# Nanobody variants against a rhodanese-related sulfurtransferase

The target was a rhodanese-related sulfurtransferase from Flavobacteriales.

Target sequence: MSTTITEFKHVKEYLEKEALVLDVRTEAEYNEGHVKDSLHIVLDELEYEIDQLKALQKPIITCCRSGARSQKAKDILEENGIDVINGGPWQHVESYI

Starting nanobody, numbered sequentially along the chain: QLQLVESGGGLVQPGGSLRLSCEASGFTFRYLVMGWYRQAPGKQRELVAFIRQDGSTNYADSVKGRFTISRDNAKNTVYLQMNSLRPEDTAIYYCAKARGISPSTEPSAYNYWGKGTPVTVSS

The predicted pose of the binder on its target:
Amino acid sequence: MSTTITEFKHVKEYLEKEALVLDVRTEAEYNEGHVKDSLHIVLDELEYEIDQLKALQKPIITCCRSGARSQKAKDILEENGIDVINGGPWQHVESYI
Amino acid sequence: QLQLVESGGGLVQPGGSLRLSCEASGFTFRYLVMGWYRQAPGKQRELVAFIRQDGSTNYADSVKGRFTISRDNAKNTVYLQMNSLRPEDTAIYYCAKARGISPSTEPSAYNYWGKGTPVTVSS
Repeated sequence: MSTTITEFKHVKEYLEKEALVLDVRTEAEYNEGHVKDSLHIVLDELEYEIDQLKALQKPIITCCRSGARSQKAKDILEENGIDVINGGPWQHVESYI
Repeated sequence: QLQLVESGGGLVQPGGSLRLSCEASGFTFRYLVMGWYRQAPGKQRELVAFIRQDGSTNYADSVKGRFTISRDNAKNTVYLQMNSLRPEDTAIYYCAKARGISPSTEPSAYNYWGKGTPVTVSS
């Protein structure tokens, strides 16, 4: 497949709605650098946090290194009724802040 | 670097007070679920209190009414105000950050721990 990176639209709109940035990378990756004020939940543990994420009643922007893990995170959260977008690479999301 | 650094422990007489502080470096503090645990010699580490990102709190029964957990997001710091201290409060007190945003009494739900600050309550 042409590796055209999925266009990660609407990040600015969601930030204006006070969306939470959710970084789903590993602890090591997050420790090396991340969006300021982002929430960190490793992708493999995300399913255990869904009830608490719903309780926050905020839209969510997922992010990761390339967009793949954050797409999986978006799919999981969206299936659970959370207003969510895939923000792609965390640096992409950071660029709007 | 991500780290938790406790301070404020020491020797105090029964009935006295101490305030513990835990500064969180490198974390996005306002979303953290933070806890204080303690471990007395020869005993298992036990929950003292936790505080959620929205400021709601939970306390072990043994400390309710005497201890208060609080947070200051501007300083990336969580506090434990300990009043009416008793000899059985003697322990090493640890600050901990939950793995996710779901609070738990289980130590395994916490993935970052400070080195601890000792508290001795003795005449």

All structures and outcomes described here were computed, and none has been tested experimentally.

## CDR2, CDR3 and the target's acidic helix

The first design changed R to K at position 52 (CDR2) and S to R at position 102 (CDR3). It outperformed the start in silico, and both changes were kept. Binder R102 retained the backbone hydrogen bond to target E49 and traded serine's side-chain bond for packing against target Y48. Position 52 made no stable contact either way, so arginine's longer reach was the likelier cause.

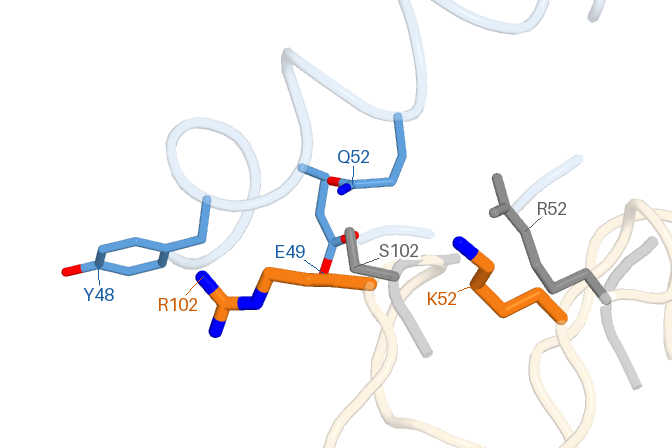
S to R at position 102 and R to K at position 52 with target Y48, E49 and Q52 (old side chains gray, new ones orange, target residues blue). Here and below, any dashes link polar atoms that lie close in one sampled model; the text goes by what most predictions agree on, which may be fewer bonds.

## CDR1 and the flanks of CDR3

The next design combined T to F at position 28 (CDR1) with R to K at position 99 and Y to N at position 112 (both CDR3). It ranked far lower and was dropped. Binder T28 had hydrogen-bonded to the backbone of target D37 and S38, R99 had rested on target E45, and Y112 had bonded to target N31. The variant could not be placed reliably, leaving its contacts unknown.

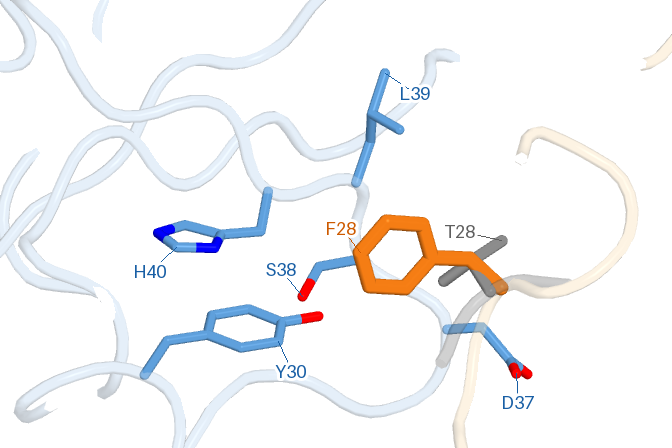
T to F at position 28, overlaid on the earlier pose with target D37, S38 and L39.

Alone, R to K at position 99 left the ranking essentially unchanged and was not kept. Lysine preserved the positive charge, though it only grazed target H40 and E45.

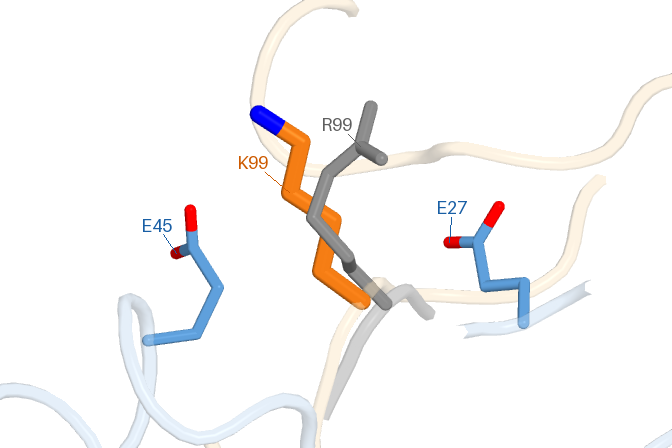
R to K at position 99 with target E27 and E45.

Alone, T to F at position 28 made predicted binding far weaker. No dependable pose emerged. Phenylalanine lacks the hydroxyl that threonine could offer the backbone of target D37 and S38, and its ring may not have fitted the loop as it then stood.

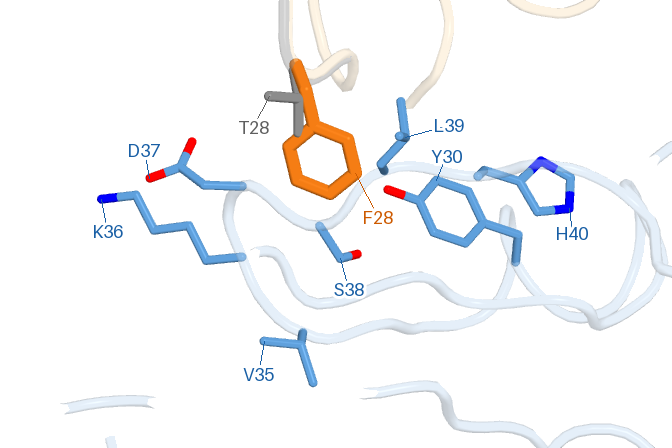
T to F at position 28, overlaid on the earlier pose with target Y30 and V35 through H40.

Another design joined T to F at position 28, L to N at position 32 (CDR1) and Y to N at position 112. It ranked higher and became the best design so far. Binder F28 now lay against target D37, S38 and L39, N32 brushed target L39, and the hydrogen bond from position 112 moved from target N31 to E27. Binder P103 gained contact with target Q52, while framework L2 left target Y30. Both earlier F28 designs had retained L32, so N32 may have helped accommodate the ring, although it was never tested alone.

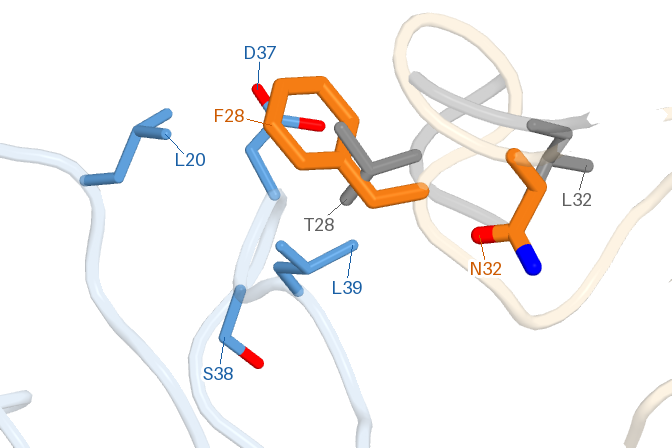
T to F at position 28 and L to N at position 32 with target L20, D37, S38 and L39.

With Y to F at position 31 and N to M at position 32, both in CDR1, the modelled interface deteriorated sharply. Binder Y31 had packed against target L20 and L56, and the variant had no reliable placement. Both changes removed polar groups, and either could have been responsible.

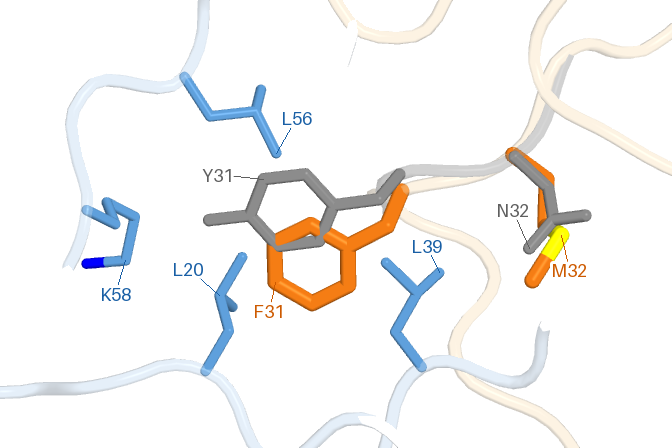
Y to F at position 31 and N to M at position 32, overlaid on the earlier pose with target L20, L39, L56 and K58.

Pairing G to T at position 26 (CDR1) with N to F at position 112 had a large negative predicted effect. Binder G26 had lightly touched target Y30 and H34, and phenylalanine could not reproduce the side-chain bond to target E27. The pose was uncertain, and the two effects could not be separated.

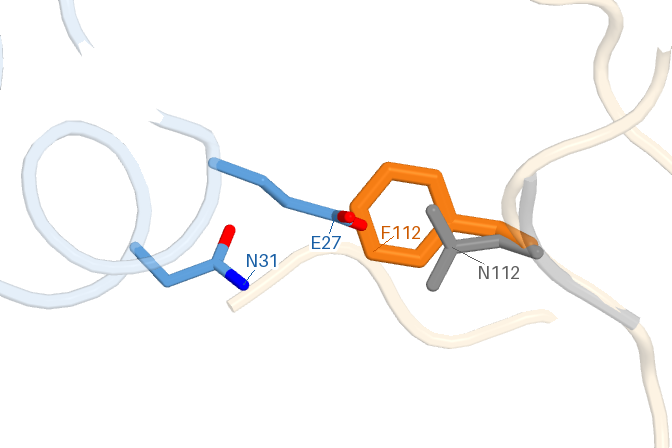
N to F at position 112, overlaid on the earlier pose with target E27 and N31.

The single change Y to I at position 31 ranked far lower. Isoleucine kept contact with target L56 but met L39 instead of L20. Binder F28 also lost target L39, and N112 lost its bond to target E27. A shorter, branched side chain apparently unsettled the wider interface despite being hydrophobic.

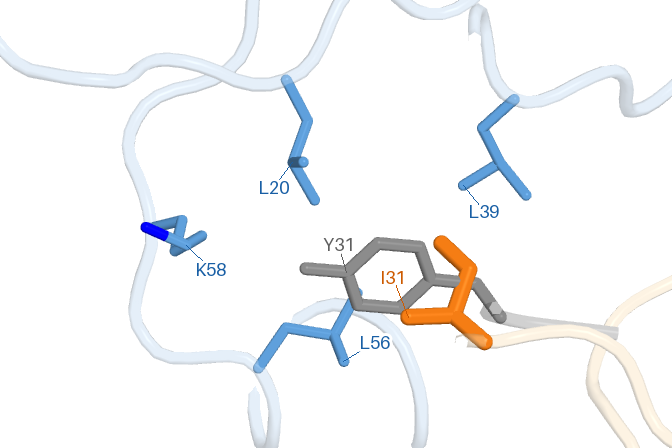
Y to I at position 31 with target L20, L39, L56 and K58.

Changing N to K at position 112 had a neutral predicted effect, and asparagine stayed. The bond to target E27 disappeared while binder F28 gained target L20, suggesting that this bond was dispensable or readily offset.

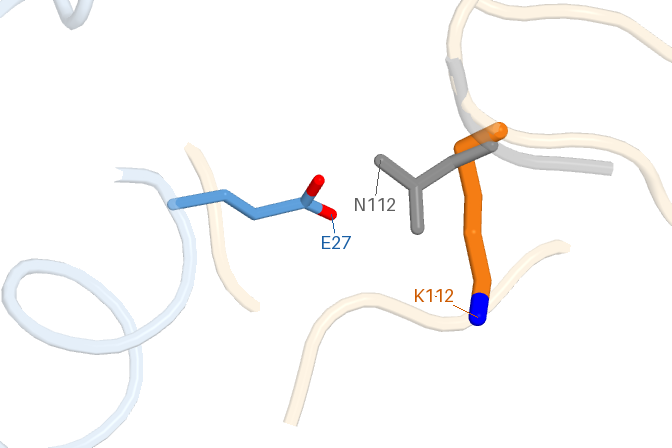
N to K at position 112 with target E27.

A design carrying G to T at position 26, F to H at position 28 and P to L at position 103 (CDR3) underperformed by a wide margin in silico. It gave no trustworthy pose. A more polar ring beside target L39, lost glycine flexibility or removal of the rigid proline against target Q52 could each have contributed.

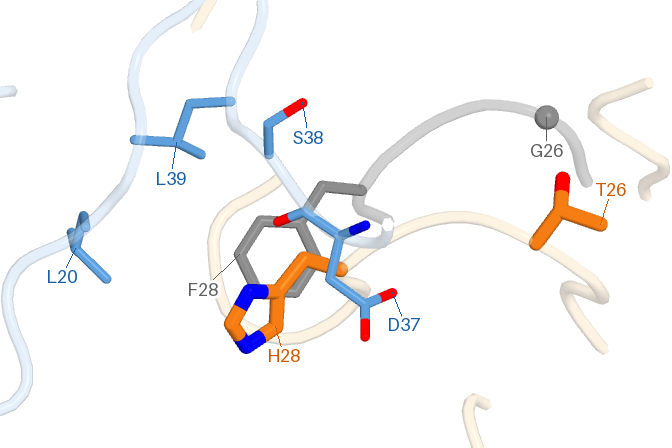
F to H at position 28 and G to T at position 26 with target L20, D37, S38 and L39.

## The centre of CDR3

Reverting R to S at position 102 weakened predicted binding, so arginine stayed. In the best design so far, binder R102 formed salt bridges with target E45 and E49 and lay against Y48 and E49. Serine hydrogen-bonded to target E49 and the Y48 backbone, while binder F28 lost target L39. These bonds apparently could not replace a long, positive side chain on an acidic helix.

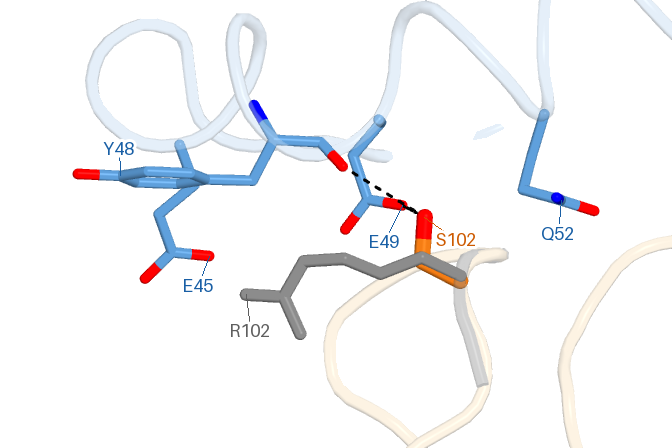
R to S at position 102 with target E45, Y48, E49 and Q52.

The change R to K at position 99 was then repeated on the best design so far. The modelled interface improved, and lysine was carried forward. Arginine had only skimmed target H40, E45 and E49, whereas lysine settled against E45 in a salt bridge. Binder F28 also gained target L20. The same change had earlier been neutral, so its value seemed to depend on the intervening changes at positions 28, 32 and 112.

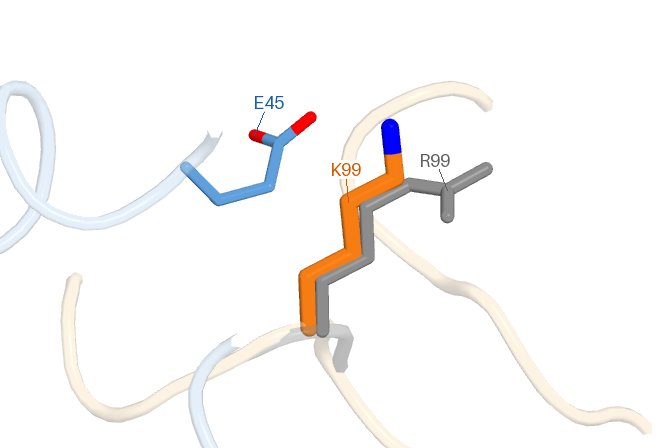
R to K at position 99 with target E45.

Three CDR3 changes came together: I to H at position 101, R to L at position 102 and N to K at position 111. Predicted binding was far weaker, and no reliable pose remained. Binder I101 had nestled among target L39, Q52, L53 and L56, a largely hydrophobic patch that probably suited histidine poorly. The charge lost at position 102, or added at position 111 near target E27, could also have mattered.

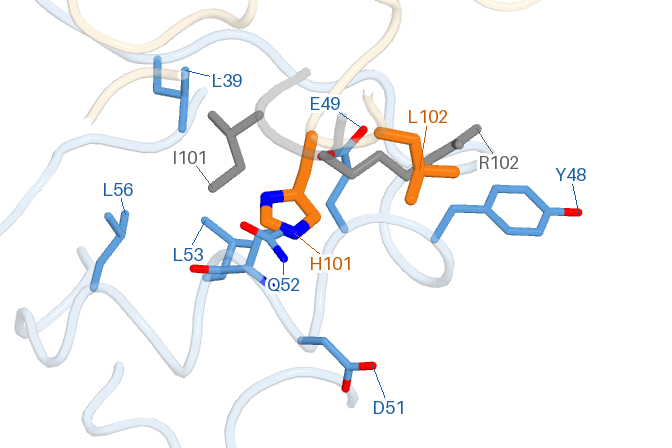
I to H at position 101 and R to L at position 102, overlaid on the earlier pose with target L39, Y48, E49, Q52, L53 and L56.

Changing G to N at position 100 ranked far lower. Glycine had made only glancing contact with target I41 and E49, whereas asparagine hydrogen-bonded to E45 and E49, and binder I101 and N111 gained contacts too. However, binder F28 lost target L20 and L39, and binder K52 lost a hydrogen bond it had by then formed with target Q52. The local gains may have come at the cost of the other loops' fit.

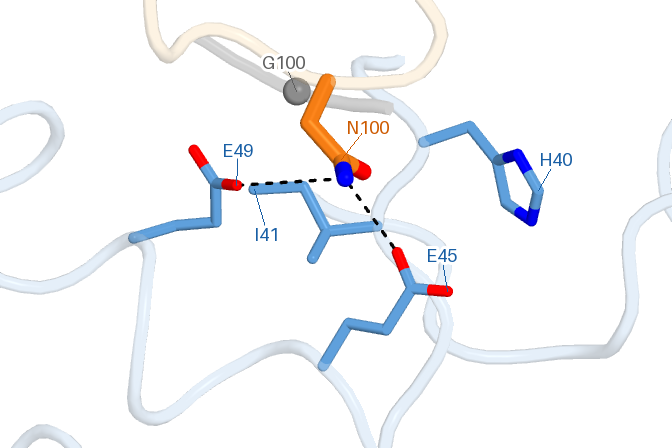
G to N at position 100 with target H40, I41, E45 and E49.

## The CDR1 edge and the loop glycines

For G to Y at position 26, the predicted effect was strongly negative. The variant could not be positioned with confidence. There may have been little room beside target Y30 and H34, or the loop may have needed a backbone shape that favors glycine.

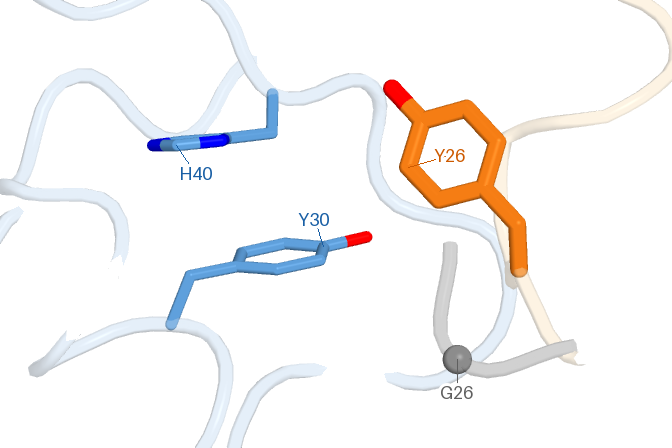
G to Y at position 26, overlaid on the earlier pose with target Y30 and H40.

Together, Y to L at position 31 and G to V at position 100 greatly underperformed in silico. The pose was unresolved. Losing the ring against target L20 and L56 and adding bulk near target I41 and E49 were both plausible causes, consistent with the single changes at these positions.

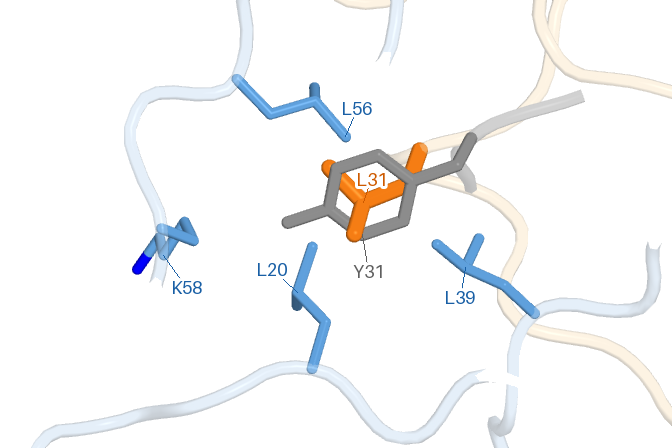
Y to L at position 31 with target L20, L39, L56 and K58.

With G to Q at position 26, predicted binding was much weaker, and no dependable pose was found. A flexible polar side chain fared as poorly as an aromatic one, suggesting that glycine's small size or backbone freedom mattered near target Y30 and H34.

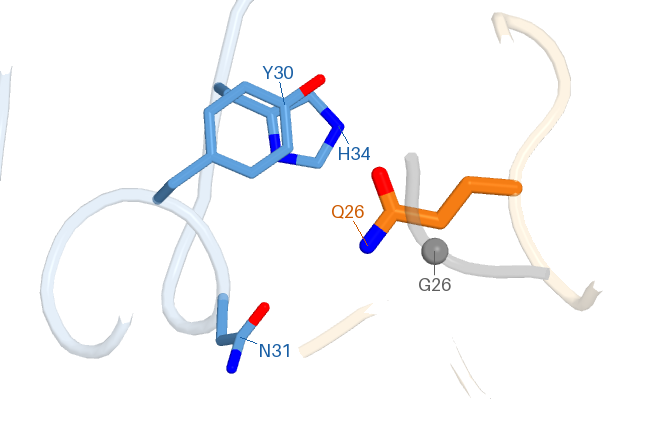
G to Q at position 26, overlaid on the earlier pose with target Y30, N31 and H34.

## The whole interface

The best design overall carried F28, N32, K52, K99, R102 and N112 in place of the starting residues. It ranked far higher than the start, and its interface was predicted with moderate confidence.

Final sequence: QLQLVESGGGLVQPGGSLRLSCEASGFFFRYNVMGWYRQAPGKQRELVAFIKQDGSTNYADSVKGRFTISRDNAKNTVYLQMNSLRPEDTAIYYCAKAKGIRPSTEPSAYNNWGKGTPVTVSS

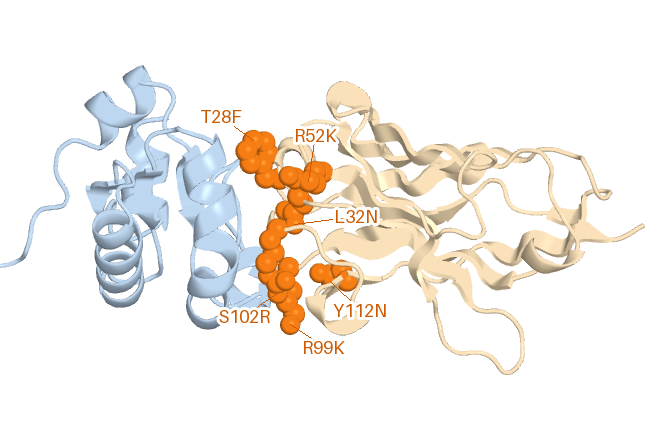
The final complex, with the target pale blue, the binder pale orange and the side chains that differ from the start as orange spheres.

The predictions favored a binder that covered the target's leucine-rich patch and brought positive charge to its acidic helix. On the patch, they favored aromatic F28 against target L20 and D37 to L39, tyrosine at position 31 against target L20 and L56, and hydrophobic I101 against target L39, L53 and L56, although position 101 was never varied alone. On the helix, they favored K99 paired with target E45 and the long R102 along target Y48 and E49. Binder K52 and P103 added contacts with target Q52, and position 112 accepted asparagine or lysine.

The predictions disfavored replacing binder G26 or G100, putting an aliphatic residue at position 31, shortening R102 to serine, and introducing F28 while leucine remained at position 32. Extra hydrogen bonds in CDR3 did not pay off when CDR1 packing was lost along the way.